Interviewer: How does an antibody grip a site where greasy helical side chains sit beside loops offering backbone hydrogen bonds, a tryptophan and acidic groups? That is the problem posed by this DUF2750 domain-containing protein from Paenibacillaceae.

The target sequence is: MFEECMDALGDNTRIYSLDESVRVIARLVFSFPFTNWGSIDWNSVERKIAIHDVDEIRKLDEFENENELLIIWDEMNLPVVESTLEKILNHFDDVEAVGFNTWIVNMEMNKLIEISHDGRITFGKYDGN

The starting antibody Fv is: VH: QVQLQESGPGLVKPSETLSLTCTVSGFLIVFYAHHWVRQAPGKGLEWLGVIKPLGITDYNTPFTSRLTISVDTSKNQFSLKLSSVTAADTAVYYCARESEYYFGHWGQGTLVTVSS VL: EIVLTQSPDFQSVTPKEKVTITCRASQSVGTLLHWYQQKPDQSPKLLIKHASTLQSGIPSRFSGSGSGTDFTLTINSLEAEDAATYYCQQGYSTKWTFGQGTKLEIK

Here is the predicted structure of the unmutated complex.
């Protein structure tokens, strides 16, 4: 539920306008190797880690210098949301519950966590340019 | 719940342009490839073409000069335009969402009749 | 263009009998060959994906086999509700194609 997620993430959560959200989502699809069926093509990503426990994400050095991350849901009429890694991980179940697939991506759009609808969680780094 | 629904005029005059819209819900259209498939009365299924993420299209060879598939991501819709229609274009038109190399979800279909 | 040729075009069968429908591709499609059932005035319904994987919710009397160019849909112990037209579809090439269809009638 989106409203519950916003309550859980709390203050300093930035909610993008729907127009800005559309542009961010287009940038996401451009920046990573998506399949034609709504997920990252992980066979095209060399640097990846399967995540079995949310705490494994906390141990990743890859987000050490990332102040804000974008939360993007595969769900109609939802905005892109900006928050911190710590807040996202503390409320991971609330974030995961909002949409079908969920992506957590850095501002540069070269580091991504995919939370699949089937419960798989994958971290990857990709620079296809 | 994933839904696809075709809409558009059921009757089109010969030589004019057939225009259909597929409205999708339960997912964001930008993340999926979408197809148009048609079926003339009493005939088999005929693949018309696809629009992929980022707007890339591919059309069945006989239709390359007459067919345009486009997407409006802000409306969660994609569309078909088939120009210069004849009676041979009378068919039920389906929109469908791509899954892993197959059609996972279909619209209910809409009959378009080409007649004077 | 990858042409898919189904056999037979039409078959009338007795309930509880086994039915085999074949699909031959003009070139290899690996295992990217799928089977659909279509009843009158309905959209096609996926039965078998990737040559042999049964779609969720489809009765186990349906099965698929094959790879490359030769594929088979098998219906064990036909039921009256299986009267329909069956199509194969390849997703291997950038341009997808269907077989011409096989119509099954139940006596």
């Amino acid at each position: 539920m989106f409203e519950e997620c916003m309550d859980a993430l709390g203050d300093n959560t930035r909610i993008y306008s729907l127009d800005e959200s559309v542009r961010v989502i287009a940038r996401l699809v451009f920046s990573f190797p998506f399949t034609n069926w709504g997920s990252i093509d992980w066979n095209s990503v060399e640097r990846k880690i399967a995540i079995h426990d949310v705490d494994e994400i906390r141990k990743l050095d890859e987000f050490e210098n990332e102040n804000e991350l974008l939360i993007i849901w595969d769900e109609m009429n939802l905005p892109v949301v900006e928050s911190t890694l710590e807040k996202i991980l503390n409320h991971f179940d609330d974030v995961e519950a909002v949409g079908f697939n969920t992506w957590i991506v850095n501002m540069e759009m070269n580091k991504l966590i995919e939370i699949s609808h089937d419960g798989r969680i994958t971290f990857g780094k990709y620079d296809g340019n | 719940q994933v839904q696809l629904q075709e809409s558009g005029p059921g009757l089109v005059k010969p030589s004019e342009t057939l225009s259909l819209t597929c409205t999708v819900s339960g997912f964001l259209i930008v993340f999926y490839a979408h197809h148009w498939v048609r079926q003339a009365p009493g005939k088999g299924l005929e693949w018309l073409g696809v629009i992929k993420p980022l707007g890339i299209t591919d059309y069945n060879t006989p239709f390359t000069s007459r067919l345009t598939i486009s997407v409006d991501t802000s409306k969660n819709q994609f569309s078909l335009k088939l120009s210069s229609v004849t009676a041979a274009d009378t068919a039920v038109y389906y929109c469908a969402r791509e899954s892993e190399y197959y059609f996972g979800h279909w619209g209910q279909g809409t009959l378009v009749t080409v007649s004077s | 263009e990858i042409v898919l040729t189904q056999s037979p075009d039409f078959q009338s069968v007795t309930p509880k009998e086994k039915v085999t429908i074949t699909c031959r591709a003009s070139q290899s499609v690996g295992t990217l060959l799928h089977w659909y059932q279509q009843k009158p005035d309905q959209s096609p319904k996926l039965l078998i994906k990737h040559a042999s994987t049964l779609q969720s919710g489809i009765p186990s009397r349906f099965s698929g086999s094959g790879s490359g160019t030769d594929f088979t849909l098998t219906i064990n112990s036909l039921e009256a509700e299986d009267a329909a037209t069956y199509y194969c579809q390849q997703g291997y090439s950038t341009k997808w194609t269907f077989g011409q269809g096989t119509k099954l009638e139940i006596k």

Designer: All structures and outcomes here are computed predictions, untested by experiment. Numbering runs sequentially along each chain. The starting contacts come from heavy-chain rather than light-chain residues. CDR-H1 lies across the target's hydrophobic patch and neighbouring loops, CDR-H2 reaches target V29, F30 and N36, and CDR-H3 meets target N36 and W37.

Interviewer: Take heavy-chain L28K with Y101F. In CDR-H1, the leucine touches target D74, E75 and M76 and hydrogen-bonds to D74 through its backbone. In CDR-H3, the tyrosine rests on target W37. Does the pair improve complementarity?

Designer: No, predicted binding worsens greatly, and no reliable bound arrangement emerges. Lysine may suit the leucine's place poorly despite the nearby acids, but neither replacement can be blamed alone.

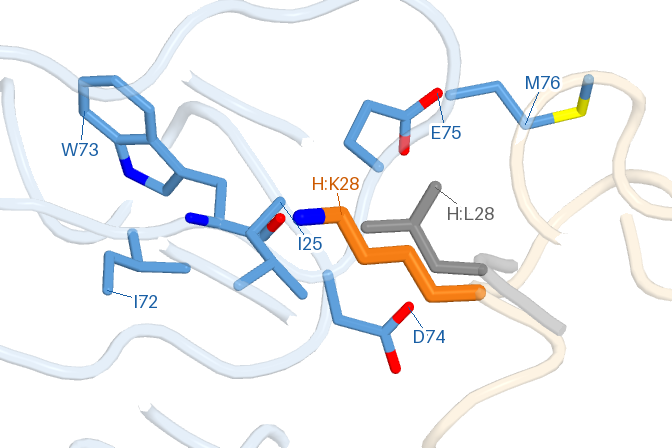
Heavy-chain L28K laid onto the earlier pose near target D74, E75 and M76, with the old side chain gray, the new one orange and target residues blue. The close-ups each come from a single predicted structure, whose polar contacts are dashed; the discussion ignores those that don't recur across predictions.

Interviewer: Heavy-chain L28F with Y101K replaces those same two residues. Is binding stronger or weaker?

Designer: Weaker, by prediction. The phenylalanine keeps the backbone bond and touches target I25 and E75, but not M76, while the lysine still meets target W37. Extra bulk at the first position or a lost ring at the second could be responsible.

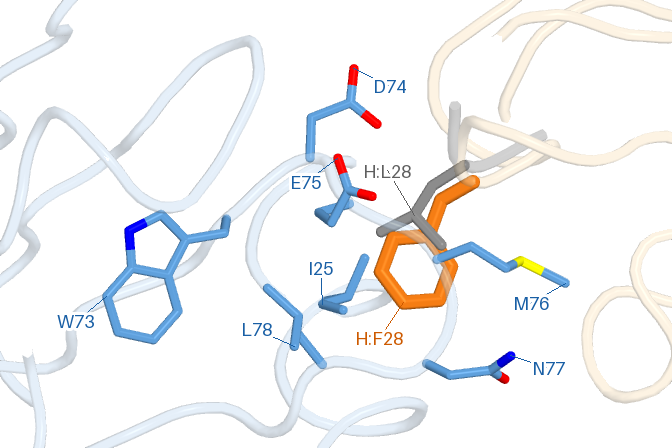
Heavy-chain L28F beside target I25, D74, E75 and M76.

Interviewer: Heavy-chain L54, in CDR-H2, lies against target V29 and F30. Would the L54F variant outcompete the running best?

Designer: No, it is expected to lose. The ring reaches the same two residues, but heavy-chain P53 loses contact with target N36, suggesting that the larger side chain shifts the loop.

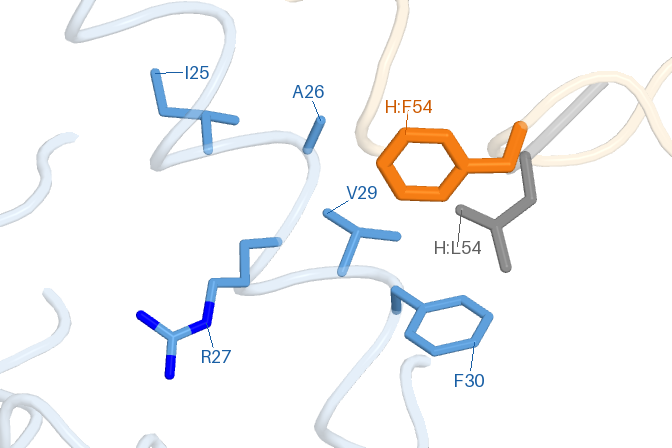
Heavy-chain L54F beside target V29 and F30.

Interviewer: Heavy-chain F31, in CDR-H1, nestles among target I25, L28, V29, F34, D74 and W103. How does F31T affect the bound state?

Designer: The modelled bound state is destabilised. Threonine preserves a backbone hydrogen bond with target G38, but of that pocket it touches only F34. Heavy-chain L28 picks up target I25, which apparently cannot make up for the missing ring.

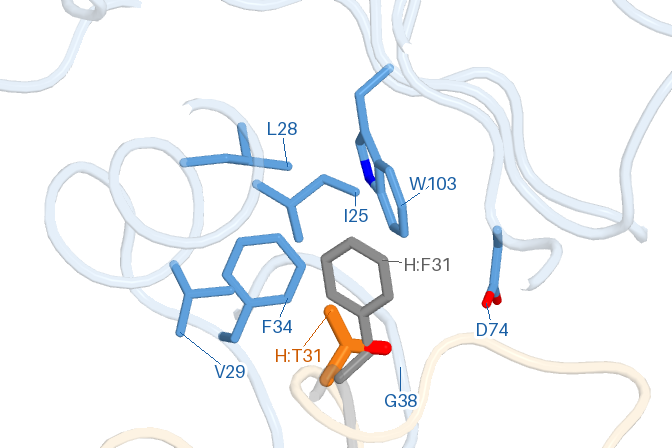
Heavy-chain F31T among target I25, L28, V29, F34 and W103.

Interviewer: Heavy-chain L54E with Y101R changes the leucine on target V29 and F30 and the tyrosine on target W37. Does that improve the fit?

Designer: No, computed binding worsens. Arginine stays against target W37, while glutamate finds no lasting contact. A carboxylate is probably a poor partner for that greasy helix, though the arginine may contribute too.

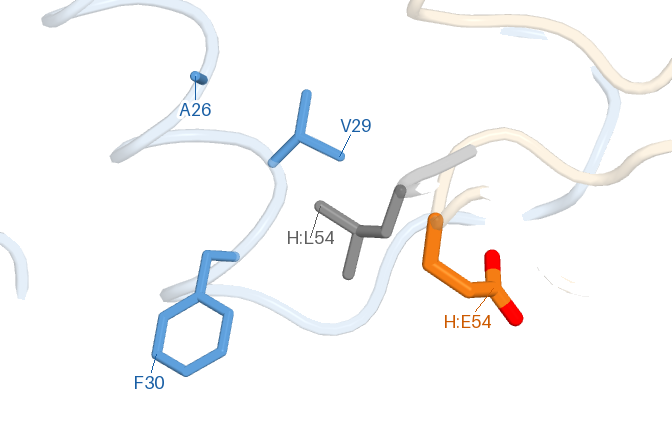
Heavy-chain L54E near target A26, V29 and F30.

Interviewer: Now heavy-chain P53H with Y101H. The CDR-H2 proline touches target N36, and the tyrosine touches target W37. Stronger or weaker?

Designer: Stronger in the predictions, so this variant becomes the running best. Heavy-chain H53 lies against target V29 and F34 and hydrogen-bonds to the backbone of target F34 and T35. Heavy-chain H101 keeps the tryptophan contact. The new interactions make position 53 a plausible source of the gain, but the pair leaves the credit unresolved.

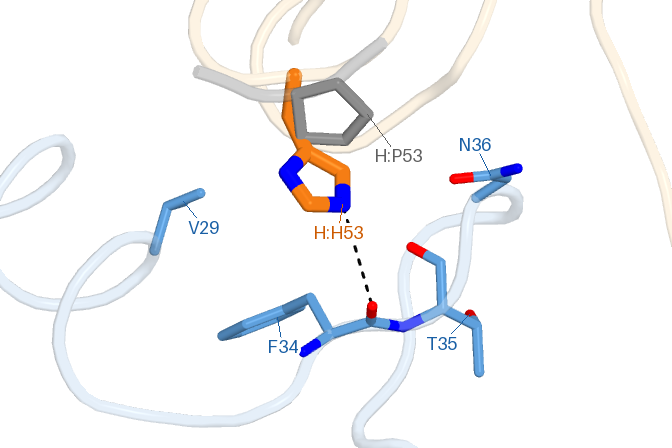
Heavy-chain P53H beside target V29, F34, T35 and N36.

Interviewer: Heavy-chain V30, in CDR-H1, only grazes target I25 and V29. Would V30L outcompete the running best?

Designer: No, it is predicted to lose. Leucine settles against target I25 and A26, but heavy-chain H53 loses its hydrogen bond to target F34. Added bulk in one loop may disturb the seating of another.

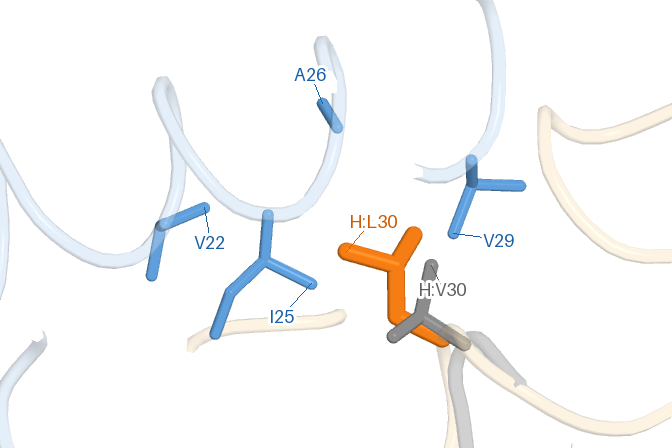
Heavy-chain V30L near target I25, A26 and V29.

Interviewer: In CDR-H3, heavy-chain S99 brushes target W37 and heavy-chain E100 rests against it. What do S99M and E100F together do to the bound state?

Designer: It is predicted to be severely destabilised, with no trustworthy pose from which to read contacts. Two larger hydrophobic side chains might crowd the tryptophan or reshape the loop.

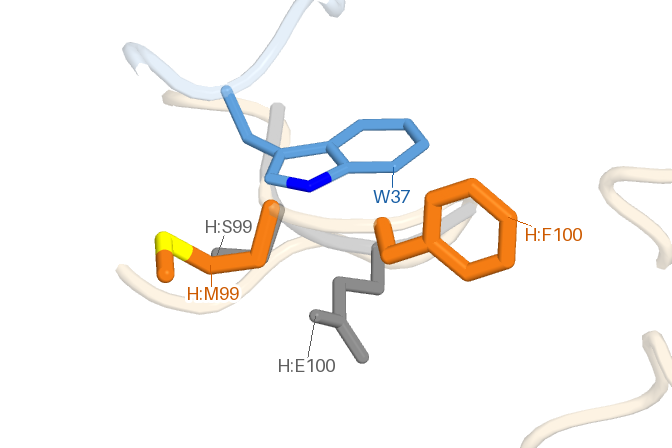
Heavy-chain S99M and E100F laid onto the earlier pose beside target W37.

Interviewer: Consider heavy-chain L28V with I56K. The leucine now touches target E75 and M76, with its backbone bonded to target D74. The CDR-H2 isoleucine has no persistent target contact. Does complementarity improve?

Designer: Yes, predicted binding improves, and both replacements are carried forward. Valine keeps the backbone bond and sits against target D74 and E75, while the lysine makes no stable contact. The shorter, branched side chain may seat better against this loop, although this variant cannot separate the two effects.

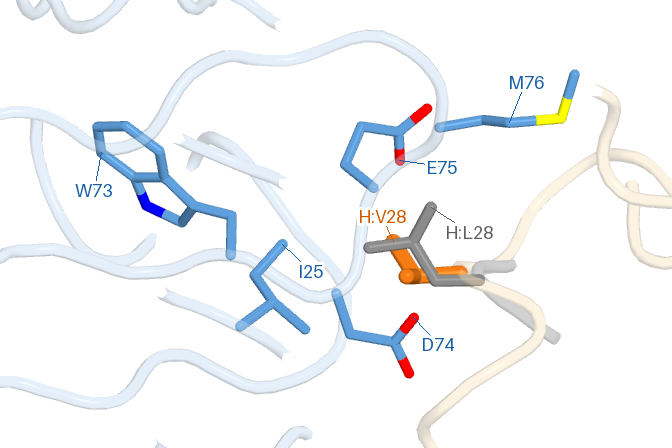
Heavy-chain L28V beside target D74, E75 and M76.

Interviewer: Heavy-chain H53 currently touches target V29 and F34 and hydrogen-bonds to the backbone of target T35. Which word fits binding with H53L, stronger or weaker?

Designer: Stronger, as computed, making this the running best. Leucine gives up the hydrogen bond but contacts target V29, F34 and N36. A close nonpolar fit seems worth more here than a polar bond, which must repay the cost of shedding water.

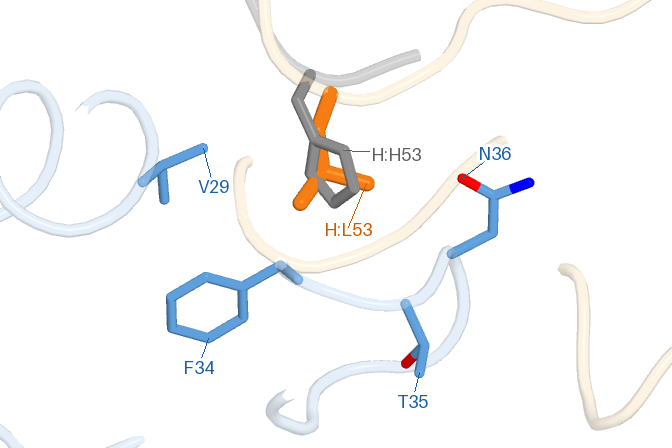
Heavy-chain H53L among target V29, F34, T35 and N36.

Interviewer: Heavy-chain S99M, on its own, replaces the serine that skims target W37. Would it outcompete the running best?

Designer: No, the prediction is that it would lose. Methionine also makes only glancing contact with the tryptophan, so the contacts do not explain the decline.

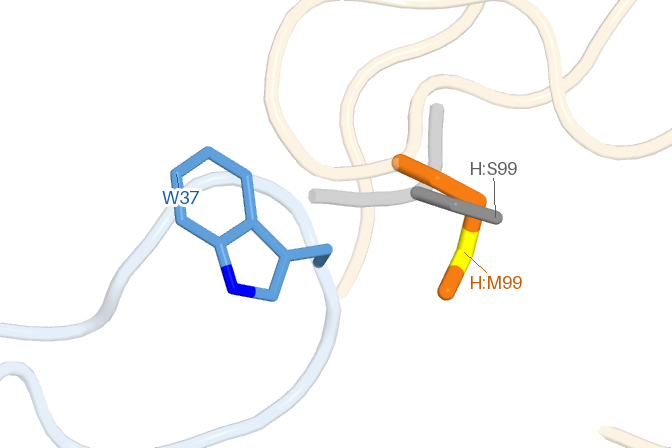
Heavy-chain S99M near target W37.

Interviewer: Heavy-chain F27V and A33S are both in CDR-H1. The phenylalanine lightly touches target D74 and M76. The alanine sits against target N36, their backbones hydrogen-bonded. How would you characterise the effect on the bound state?

Designer: The modelled complex is greatly destabilised. Yet valine contacts target D74 and F100, and serine adds a hydrogen bond to target N36, so contacts alone do not account for it. Perhaps the ring supports the shape of CDR-H1, or the hydroxyl is costly to bury.

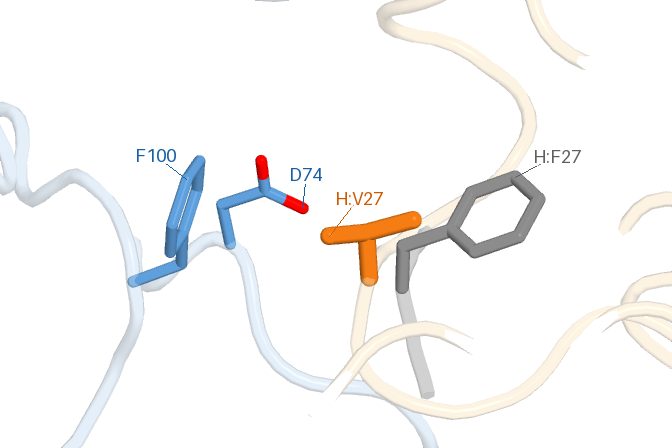
Heavy-chain F27V near target D74 and F100.

Interviewer: Heavy-chain L53 lies against target V29, F34 and N36. Does L53R improve complementarity?

Designer: No, predicted binding worsens sharply. Arginine touches target V29 and F34 and bonds to the backbone of target F34 and T35. Meanwhile, heavy-chain K52 comes against target N36, and heavy-chain E98 loses its hydrogen bond to that asparagine. A long, charged side chain probably pays heavily for burial and upsets the neighbouring polar contacts.

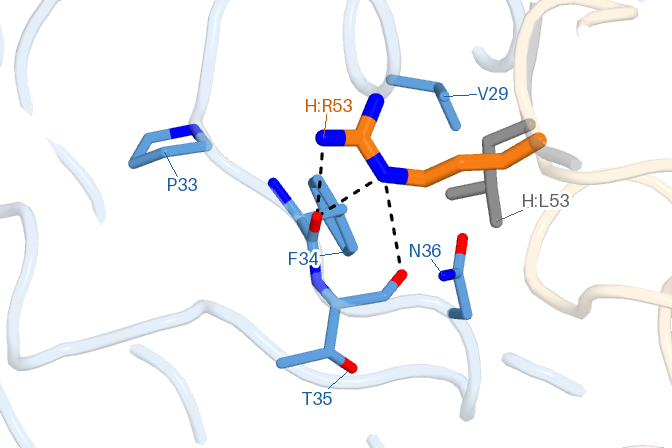
Heavy-chain L53R beside target V29, F34, T35 and N36.

Interviewer: Heavy-chain A33H with E98T changes two residues that touch and hydrogen-bond to target N36, the alanine through its backbone and the glutamate from CDR-H3. Stronger or weaker?

Designer: Far weaker, by prediction, and the variant has no dependable bound pose. Histidine may be too large for the alanine's space, and threonine too short to replace the glutamate's bond.

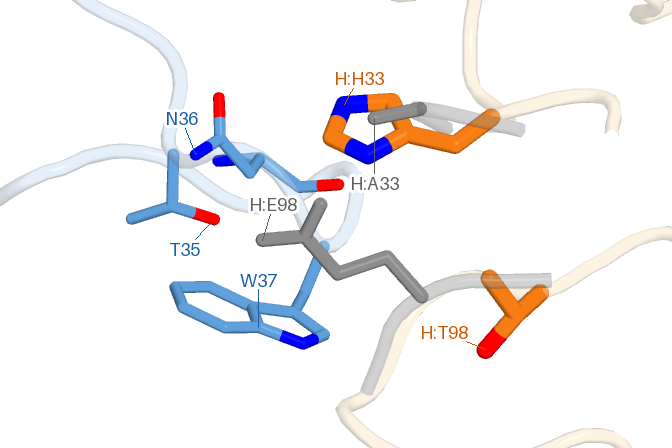
Heavy-chain A33H and E98T near target T35, N36 and W37.

Interviewer: Heavy-chain F31L with E98T changes the ring in the hydrophobic pocket and that same glutamate on target N36. Would this variant beat the running best?

Designer: No, it is expected to lose by a wide margin. Leucine retains target F34, D74, W103 and the backbone bond to G38, but loses target I25, L28 and V29, although heavy-chain V28 picks up I25. Threonine merely grazes target N36 and W37. An underfilled pocket and a missing hydrogen bond could both matter.

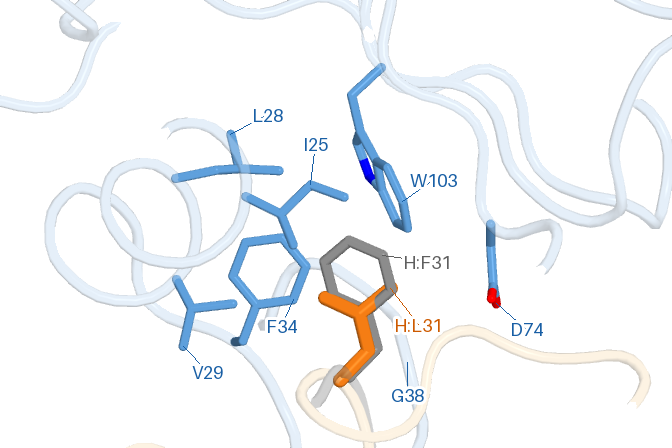
Heavy-chain F31L among target I25, L28, V29, F34 and W103.

Interviewer: Heavy-chain L53K with H101Y replaces the leucine on target V29, F34 and N36 and the histidine on target W37. What happens to the bound state?

Designer: It is strongly destabilised in the predictions. Lysine keeps target V29 and F34 and bonds to the F34 backbone, but loses N36. Tyrosine still meets target W37. The resemblance to the arginine variant suggests that positive charge is unwelcome at heavy-chain position 53, though the tyrosine may share responsibility.

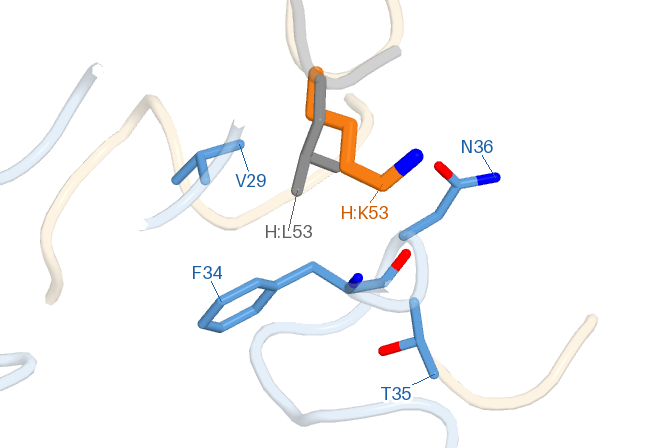
Heavy-chain L53K beside target V29, F34, T35 and N36.

Interviewer: Heavy-chain V28L restores the starting leucine where valine touches target D74 and E75. Does it improve the fit?

Designer: No, computed binding worsens. Leucine keeps the backbone bond but lies against target E75 and M76, and heavy-chain Y32 no longer nestles against target D74. This single replacement shows a predicted preference for valine, perhaps because it lets CDR-H1 sit closer to the aspartate.

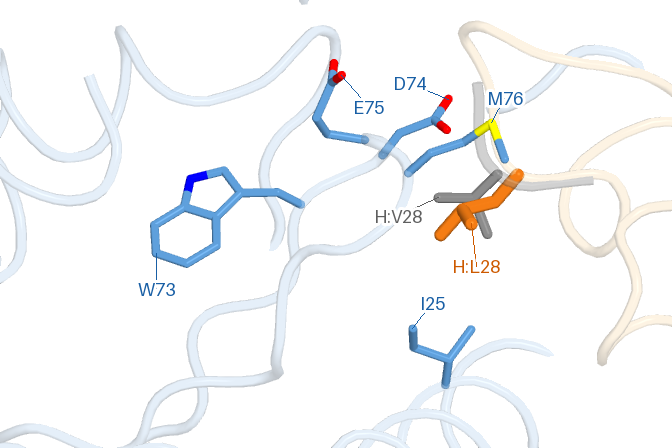
Heavy-chain V28L beside target D74, E75 and M76.

Interviewer: Which design comes out best overall?

Designer: The one carrying heavy-chain L28V, P53L, I56K and Y101H. Its predicted binding is far better than the starting design's, and its interface is modelled with confidence.

Its sequence is: VH: QVQLQESGPGLVKPSETLSLTCTVSGFVIVFYAHHWVRQAPGKGLEWLGVIKLLGKTDYNTPFTSRLTISVDTSKNQFSLKLSSVTAADTAVYYCARESEHYFGHWGQGTLVTVSS VL: EIVLTQSPDFQSVTPKEKVTITCRASQSVGTLLHWYQQKPDQSPKLLIKHASTLQSGIPSRFSGSGSGTDFTLTINSLEAEDAATYYCQQGYSTKWTFGQGTKLEIK

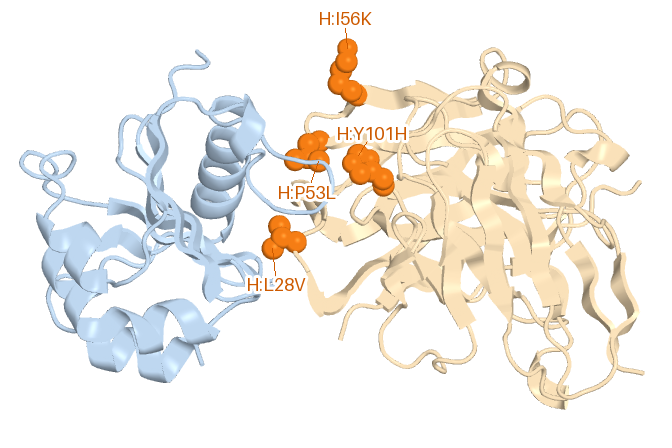
The whole final complex, with the target pale blue, the binder pale orange and side chains that differ from the start as orange spheres.

Interviewer: So what does this target want from a binder?

Designer: The predictions favour closely sized hydrophobic side chains. Heavy-chain F31 fills the pocket around target I25, L28, V29, F34 and W103, and leucines at heavy-chain positions 53 and 54 cover target V29, F30 and F34. Compact heavy-chain V28 suits the loop at target D74 and E75.

Around these, the favoured design keeps hydrogen bonds from heavy-chain V28 and Y32 to target D74, from heavy-chain F31 to target G38, and from heavy-chain A33 and E98 to target N36. Heavy-chain Y32, E100 and H101 lie against target W37, though the separate value of heavy-chain Y101H, like that of I56K, is unknown.

On the heavy-chain side, the predictions argue against shrinking position 31, placing positive charge at 53, or adding bulk at 28, 30, 54 or 99. Paired replacements also suggest caution with charge at 28 or 54, and with changing F27, A33, E98 or E100. Extra contacts and hydrogen bonds are no guarantee of better predicted binding, so each is best judged by how the whole interface settles around it.